# Substitution analysis of a minibinder against an AbiEi family antitoxin domain

Target sequence: MAGKIQAQLWDVALDQYGYVTSRDARALDINVVELGKLAHRGQLEKVGHGVYRFPRYPVTQLDPYMLATLWAGGHGVLSHETILDLYELGDVNPAKIHMTIPRGHRLRRRGGELYVIHSADLDADQIGWFEGIPAVTPSTAIEQTIHVTPSHLARQAVHKAHDRGLIDTEARDRFLHQLEAAT

Starting binder sequence: MSEKRKIHFLLRYLFLRSNSDDDDDEAVESIISVLKKYNVDKMAFEEFVHASGFEMIRPEIRKKIEEFFQ

Computed backbone of the complex, before any changes:
Amino acid sequence: MAGKIQAQLWDVALDQYGYVTSRDARALDINVVELGKLAHRGQLEKVGHGVYRFPRYPVTQLDPYMLATLWAGGHGVLSHETILDLYELGDVNPAKIHMTIPRGHRLRRRGGELYVIHSADLDADQIGWFEGIPAVTPSTAIEQTIHVTPSHLARQAVHKAHDRGLIDTEARDRFLHQLEAAT
Amino acid sequence: MSEKRKIHFLLRYLFLRSNSDDDDDEAVESIISVLKKYNVDKMAFEEFVHASGFEMIRPEIRKKIEEFFQ
Repeated sequence: MAGKIQAQLWDVALDQYGYVTSRDARALDINVVELGKLAHRGQLEKVGHGVYRFPRYPVTQLDPYMLATLWAGGHGVLSHETILDLYELGDVNPAKIHMTIPRGHRLRRRGGELYVIHSADLDADQIGWFEGIPAVTPSTAIEQTIHVTPSHLARQAVHKAHDRGLIDTEARDRFLHQLEAAT
Repeated sequence: MSEKRKIHFLLRYLFLRSNSDDDDDEAVESIISVLKKYNVDKMAFEEFVHASGFEMIRPEIRKKIEEFFQ
């Protein structure tokens, strides 16, 4: 029985950087107590409120980004400067992980010291995935940052995004016009 | 990330957003747009509701979604 539960949770973890949550367990009709049991036996490591990780799952540099979205109750969408950095759209290196959450959502938990939480509603077409992690589209990230990023970095991001096919020519021209008007 | 998990993420996001929306019709249209785009049938939608918990979904929004499947 425990081996079957662990196998079900592992199937989720394969697609989630080795993480499983209490929400995942409930969706599988697994009592959340089983996560605590697996953690006590060393089969899982508790890494946050309702968030666990399989220790044997390979570590990657993207682990903290998936963890951030799960920490936000599974509603966190990577955004702003974090997306500019992940897509390598310039010399942007944010000190914290930026996420956008819906305006009506409240996070009442500890452990968010390394996050910048933006409260705004996103349309479905603004939400994509970076290596399987919920993330705004590059176009949305540029829109979110264009007026708070130094203009030379914003231009760099626009040109790099266009050169890589991440935004079309119409979007490029629109962003460049916005930058020109602000100077 | 599997197609099913992406669909569940989008639906959860839109339902959560609908709790703060002033316009129920706009919220319903957004949700239905995702259901149509990914060919989510009634059974798959009920699986999503079970996985996400009944209290997440306002009754008036759920009723309009159920009417869409009729």

The target is an AbiEi family antitoxin domain-containing protein from an Actinomycetota type IV toxin-antitoxin system. The 70-residue binder lays its first helix across target Val77, Pro102, Leu122, Ile127, Trp129 and Pro134, with polar contacts to target Asp15, Gln16 and Asp123. Its third helix reaches target Ala27 and Asp29.

All structures and binding effects described here are calculated, not measured. Every substitution is made in the binder, and the starting design serves as the first lead.

## 1. Phe9Met, Tyr13Phe, Leu16Ile, Arg17Asn

Predicted binding is greatly reduced, and the candidate has no reliable pose. In the current lead, binder Tyr13 and Arg17 hydrogen-bond to the target Leu122 backbone, and Arg17 pairs with target Asp123. Removing the hydroxyl and the charge while reshaping two packing residues may be too much at once, but the effects cannot be separated.

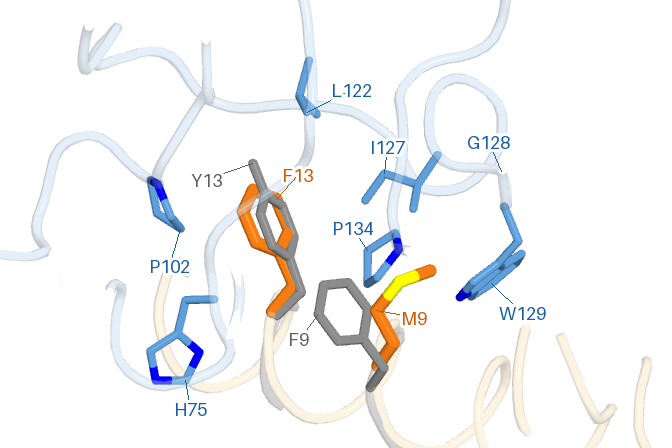
Tyr13Phe and Phe9Met overlaid on the lead's pose near target His75, Leu122 and Trp129, with old side chains gray, new ones orange and target residues blue. Only one of the repeated predictions is pictured each time, with dashes for its possible hydrogen bonds; the description keeps to bonds found in a majority of the models.

## 2. Phe9Trp, Val34Leu

This pair is disfavored by the calculation. Binder Phe9 rests against target His75, Val77, Trp129 and Pro134; tryptophan trades His75 for Ile127, and binder Met1 and Leu16 also lose packing. The larger ring may shift the helix, although the second substitution, which removes a marginal contact with target Ala124, could contribute.

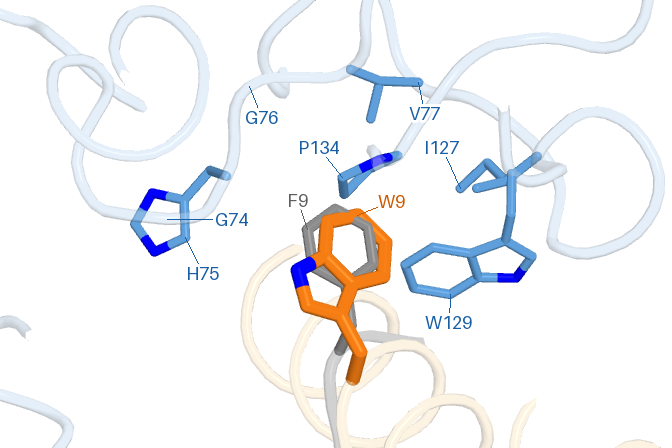
Phe9Trp with target His75, Val77, Ile127, Trp129 and Pro134.

## 3. Phe9Tyr

The modelled interface deteriorates. The added hydroxyl hydrogen-bonds to the backbone of target Gly74, His75 and Gly76, but the ring no longer packs against target Val77 or Trp129. The new polar bonds apparently fail to repay the lost hydrophobic contact.

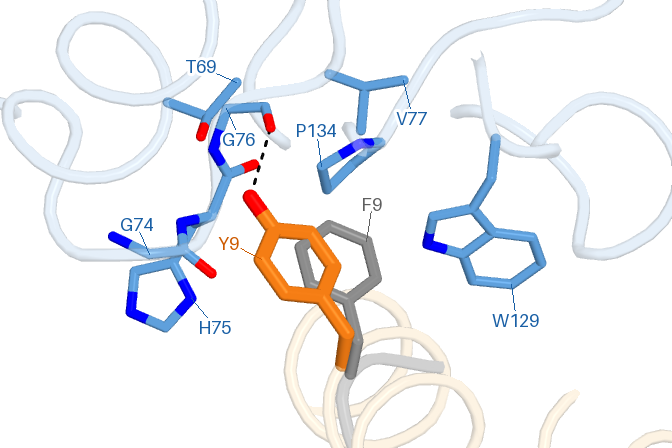
Phe9Tyr with target Gly74, His75, Gly76, Val77 and Trp129.

## 4. Glu55Asp

The substitution is predicted to be neutral and is not retained. Binder position 55 lies in a loop, where neither acidic side chain makes lasting contact with the target.

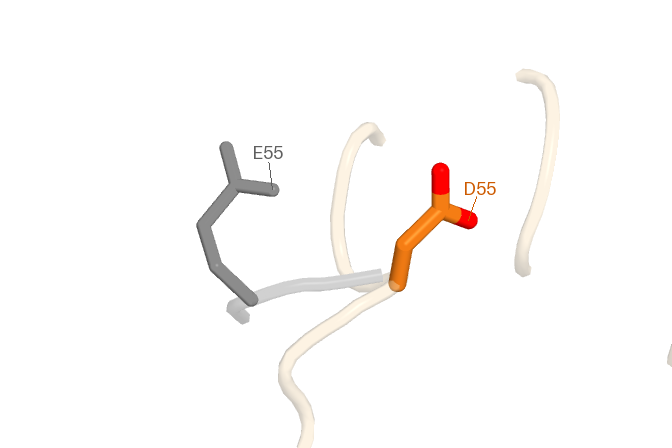
Glu55Asp, with the old binder overlaid on the new pose and no target residue close enough to draw.

## 5. Tyr13Trp

Predicted binding is improved, and this candidate becomes the current lead. Tryptophan preserves the tyrosine's packing against target Val77, Pro102, Leu122 and Ile127, along with the hydrogen bond to the Leu122 backbone. It also reaches target His75, Thr100 and Ile101. The indole probably fills this patch more completely while still supplying a hydrogen-bond donor, outweighing the lost contact between binder Leu16 and target His105.

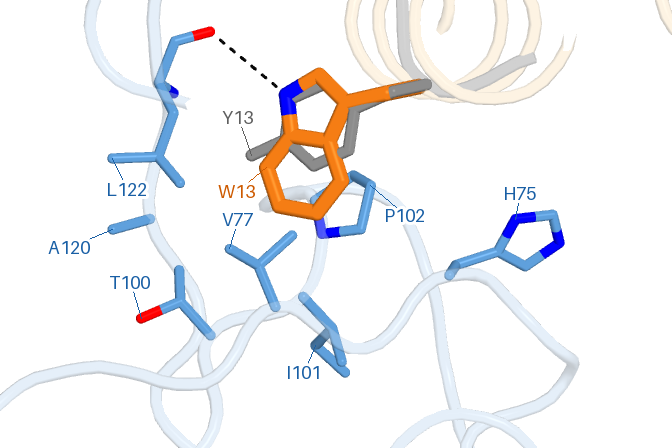
Tyr13Trp with target Val77, Thr100, Ile101, Pro102 and Leu122.

## 6. Lys6Gln, Arg17Val, Asn19Glu, Phe54Glu

The calculation favors this set, and all four substitutions are carried forward. Binder Gln6 packs against target Trp129, as lysine did. Val17 stays against target Asp121 but gives up the arginine's bonds to target Leu122 and Asp123, which therefore appear dispensable. Positions 19 and 54 make no persistent contact.

Elsewhere, binder Arg5 gains a salt bridge to target Asp24, binder Asp21 no longer sits near the like charge of target Asp121, and binder Trp13 loses touch with target His75. Better electrostatics may explain the gain, but no single substitution can be credited.

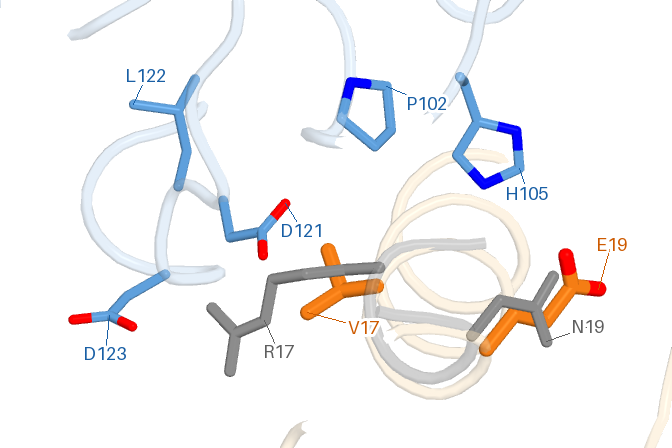
Arg17Val and Asn19Glu with target Asp121, Leu122 and Asp123.

## 7. Leu10Pro, Glu19Arg

These substitutions are predicted to be strongly deleterious, leaving no dependable model of the complex. In the current lead, binder Leu10 packs against target Ile127 and Trp129, whereas Glu19 has no stable partner. Proline lacks a backbone NH and probably disrupts the main binding helix, though the charge reversal is not tested separately.

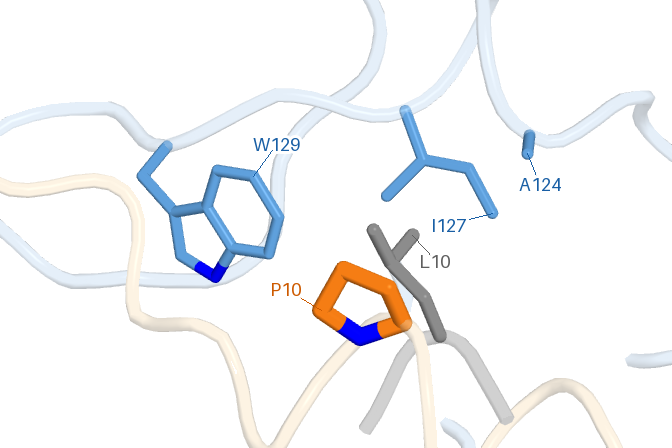
Leu10Pro overlaid on the lead's pose, with target Ala124, Ile127 and Trp129.

## 8. Leu10Val, Arg12Met, Trp13Tyr, Glu19Ile

Predicted binding falls sharply, and the candidate cannot be placed on the target with confidence. Valine shortens the side chain facing target Ile127 and Trp129, tyrosine reverses the earlier enlargement at position 13, and methionine removes a like charge near target Arg23. Because the starting design accommodates Tyr13, that reversal alone is unlikely to explain the loss.

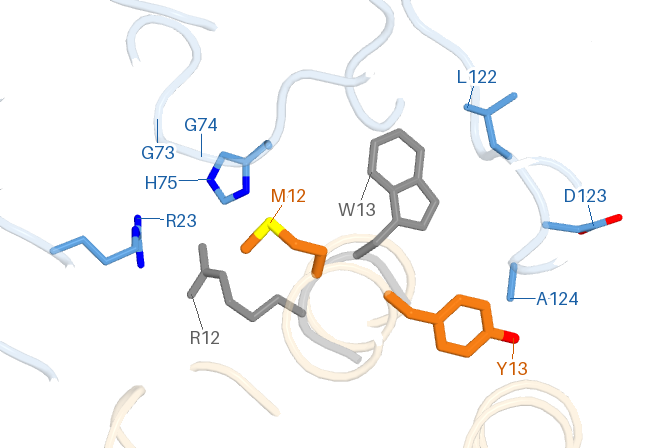
Trp13Tyr and Arg12Met overlaid on the lead's pose, with target Arg23, His75 and Leu122.

## 9. Leu10Thr, Leu16Ala, Asp22Leu, Ala51Tyr

The modelled interface deteriorates markedly. Binder Thr10 loses target Ile127 and only grazes Ala124 and Trp129, while Ala16 keeps target Pro102 but loses His75. Tyr51 packs more closely on target Ala27, and Leu22 makes no lasting contact. New polar contacts, including a salt bridge from binder Asp21 to target Arg103, seem unable to offset the shrinking of both helix leucines.

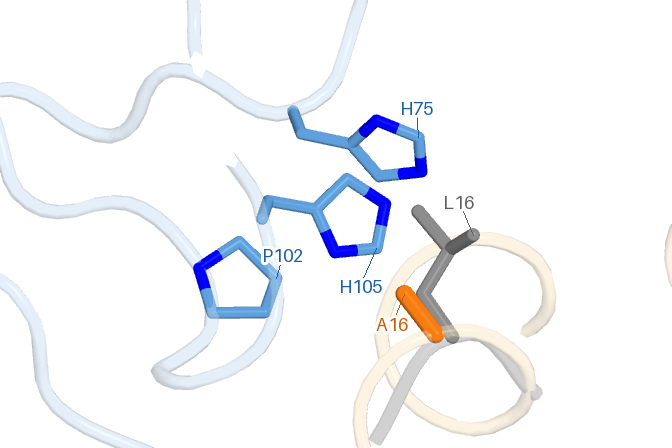
Leu16Ala with target His75, Pro102 and His105.

## 10. Asp21Ser, Phe48Tyr

Together these are predicted to be beneficial, and both enter the current lead. Neither the loop position 21 nor position 48 in the third helix contacts the target steadily, before or after. Binder Arg5 switches its salt bridge from target Asp24 to Asp15. Removing an acid from a loop that once approached target Asp121 may help, but the contacts offer no direct explanation.

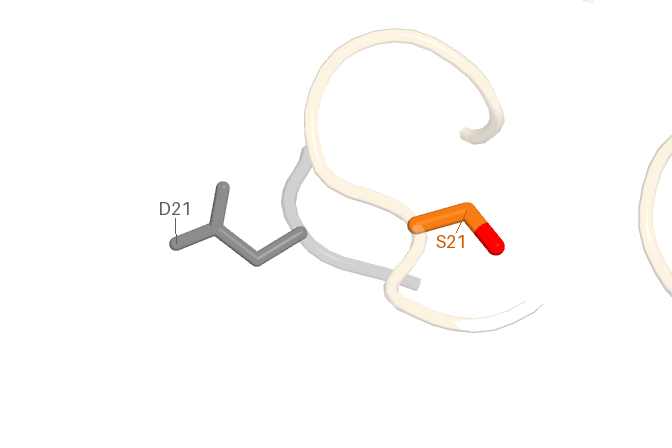
Asp21Ser, with no target residue close enough to draw.

## 11. Glu29Asp, Glu55Asp

Predicted binding is essentially unchanged, so the current lead stands. Both substitutions shorten a binder side chain while preserving its charge, one in the second helix and one in a loop. Neither position engages the target persistently.

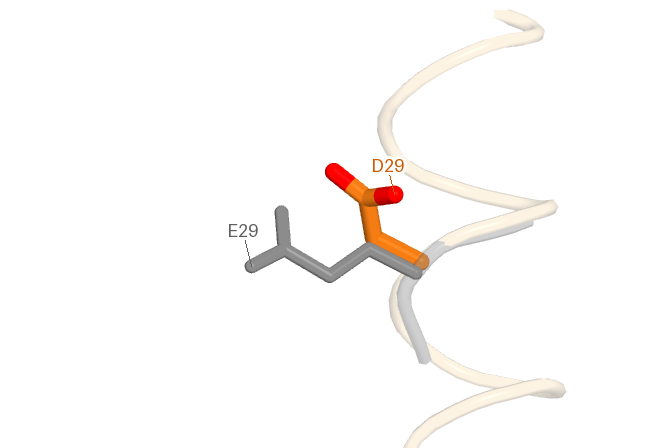
Glu29Asp, shown without target residues because none is nearby.

## 12. Arg5Lys, Phe9Tyr, Leu16Thr, Ser20Gly

The calculation disfavors this candidate. Binder Lys5 retains the salt bridge to target Asp15, but loses target Gln16 and moves its backbone hydrogen bond from Asp15 to target Val12. Tyr9 again bonds to the target's glycine-rich loop and leaves Val77. Thr16 adds a hydrogen bond to target His75 and packing on His105, while Gly20 drops a faint contact with target Asp121. Phe9Tyr, unfavorable alone in candidate 3, is a plausible contributor.

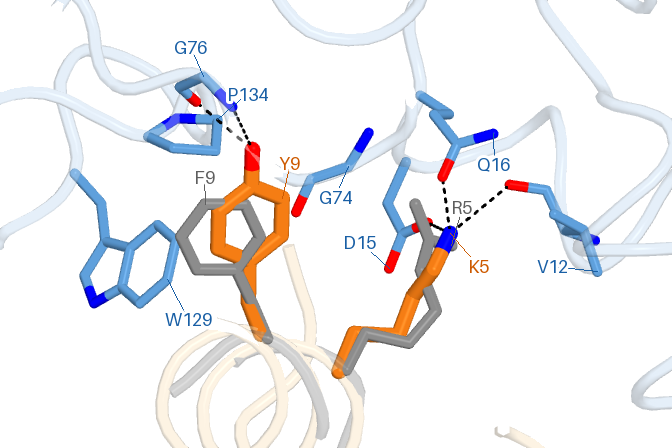
Phe9Tyr and Arg5Lys with target Val12, Asp15, Gln16, Gly74 and Trp129.

## 13. Arg5Lys, Phe9Arg, Arg12Trp, Ala51Arg

A large reduction in binding is predicted. Binder Arg9 loses target His75 and Val77, and Lys5 again loses target Gln16. Trp12 removes the like charge beside target Arg23 and exchanges a hydrogen bond to target His75 for one to the Gly74 backbone. Arg51 merely brushes target Arg23 and Ala27. Placing a charge in the hydrophobic site of Phe9 is a likely, though not isolated, cost.

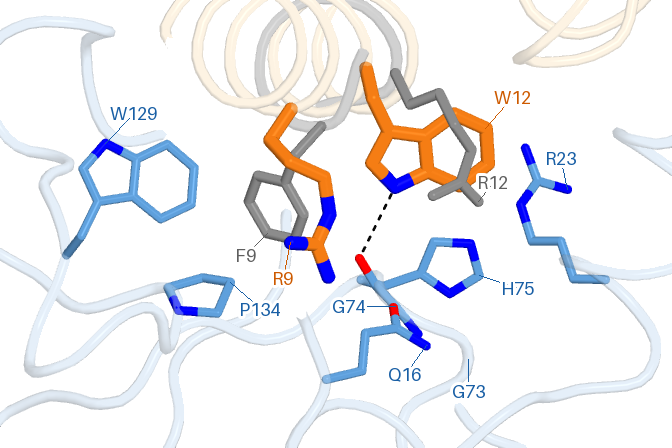
Phe9Arg and Arg12Trp with target Arg23, Gly74, His75, Trp129 and Pro134.

## 14. Arg5Leu, Gln6Lys, Leu10Ile, Arg12Lys

This combination is predicted to be deleterious. Binder Leu5 still touches target Asp15 but cannot reproduce the arginine's salt bridge or hydrogen bonds. Lys6 and Lys12 lack the hydrogen bonds that the current lead makes to target Trp129 and His75, respectively. Ile10 keeps target Ala124 but loses Ile127 and Trp129, suggesting that side-chain shape matters here as well as hydrophobicity.

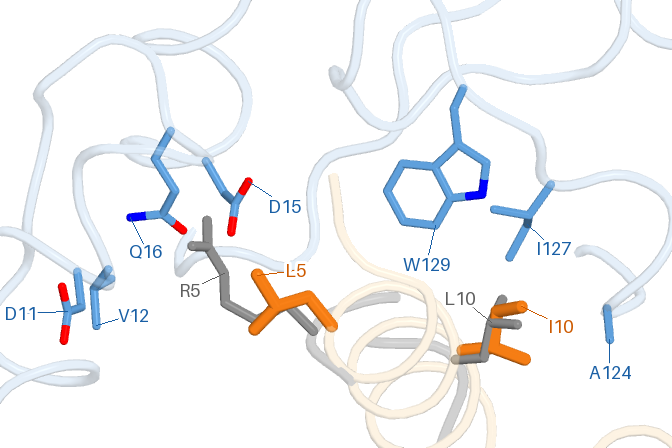
Arg5Leu and Leu10Ile with target Asp15, Gln16, Ala124, Ile127 and Trp129.

## 15. Arg12Asp, Trp13Met, Val17Arg, Val34Met

The candidate is strongly disfavored by the calculation. Binder Asp12 forms a salt bridge with target Arg23, and Arg17 restores one with target Asp123. However, Met13 touches only target His75 and Pro102, giving up most of the indole's packing and its hydrogen bond. Binder Arg5 also loses its salt bridge to target Asp15, and Met34 makes no stable contact. The new charge pairs apparently cannot make up for these losses.

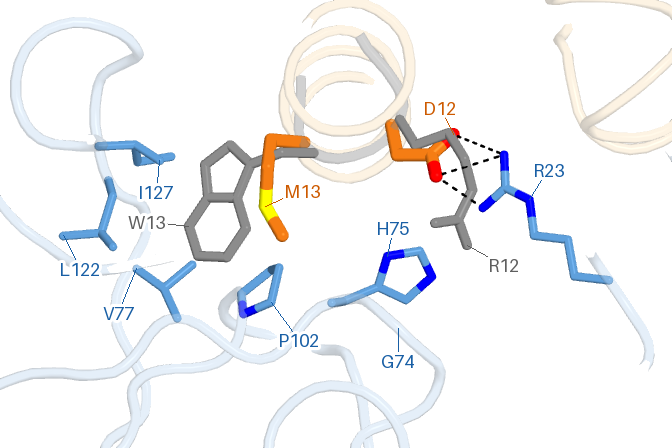
Trp13Met and Arg12Asp with target Arg23, His75, Val77, Pro102 and Leu122.

## Final design and requirements of the site

Candidate 10 is the best overall, with a confidently modelled interface and predicted binding greatly improved over the start. It carries Lys6Gln, Tyr13Trp, Arg17Val, Asn19Glu, Asp21Ser, Phe48Tyr and Phe54Glu.

Final binder sequence: MSEKRQIHFLLRWLFLVSESSDDDDEAVESIISVLKKYNVDKMAFEEYVHASGEEMIRPEIRKKIEEFFQ

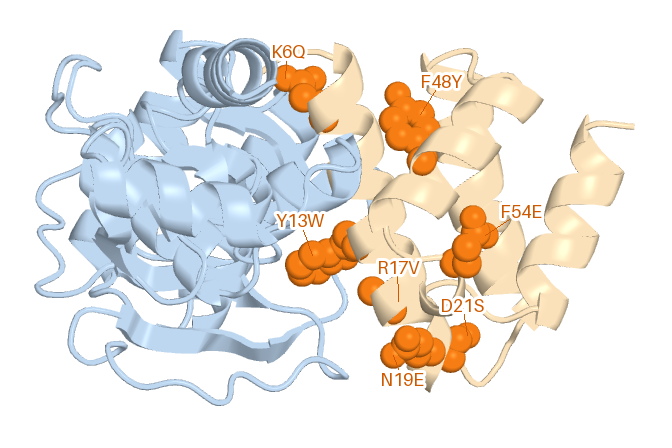
The final complex, with the target pale blue, the binder pale orange and side chains that differ from the start as orange spheres.

The predictions favor an intact first helix with closely fitting hydrophobic side chains. The clearest preferences, each tested alone, are tryptophan over tyrosine at binder position 13, spanning target Val77, Pro102 and Ile127 while bonding to the Leu122 backbone, and phenylalanine over tyrosine at position 9, against target Val77 and Trp129.

Evidence from combined substitutions supports leucine at binder positions 10 and 16, arginine at 5 for target Asp15 and Gln16, and glutamine at 6 beside target Trp129. Binder Arg12 bonds to target His75, and no candidate replacing it is favored despite the nearby target Arg23. Position 17 tolerates valine, and conservative changes at 29 and 55 appear neutral.

The calculations argue against proline in the binding helix, charge at position 9, smaller or β-branched residues at 10, and trading hydrophobic packing for extra hydrogen bonds or salt bridges.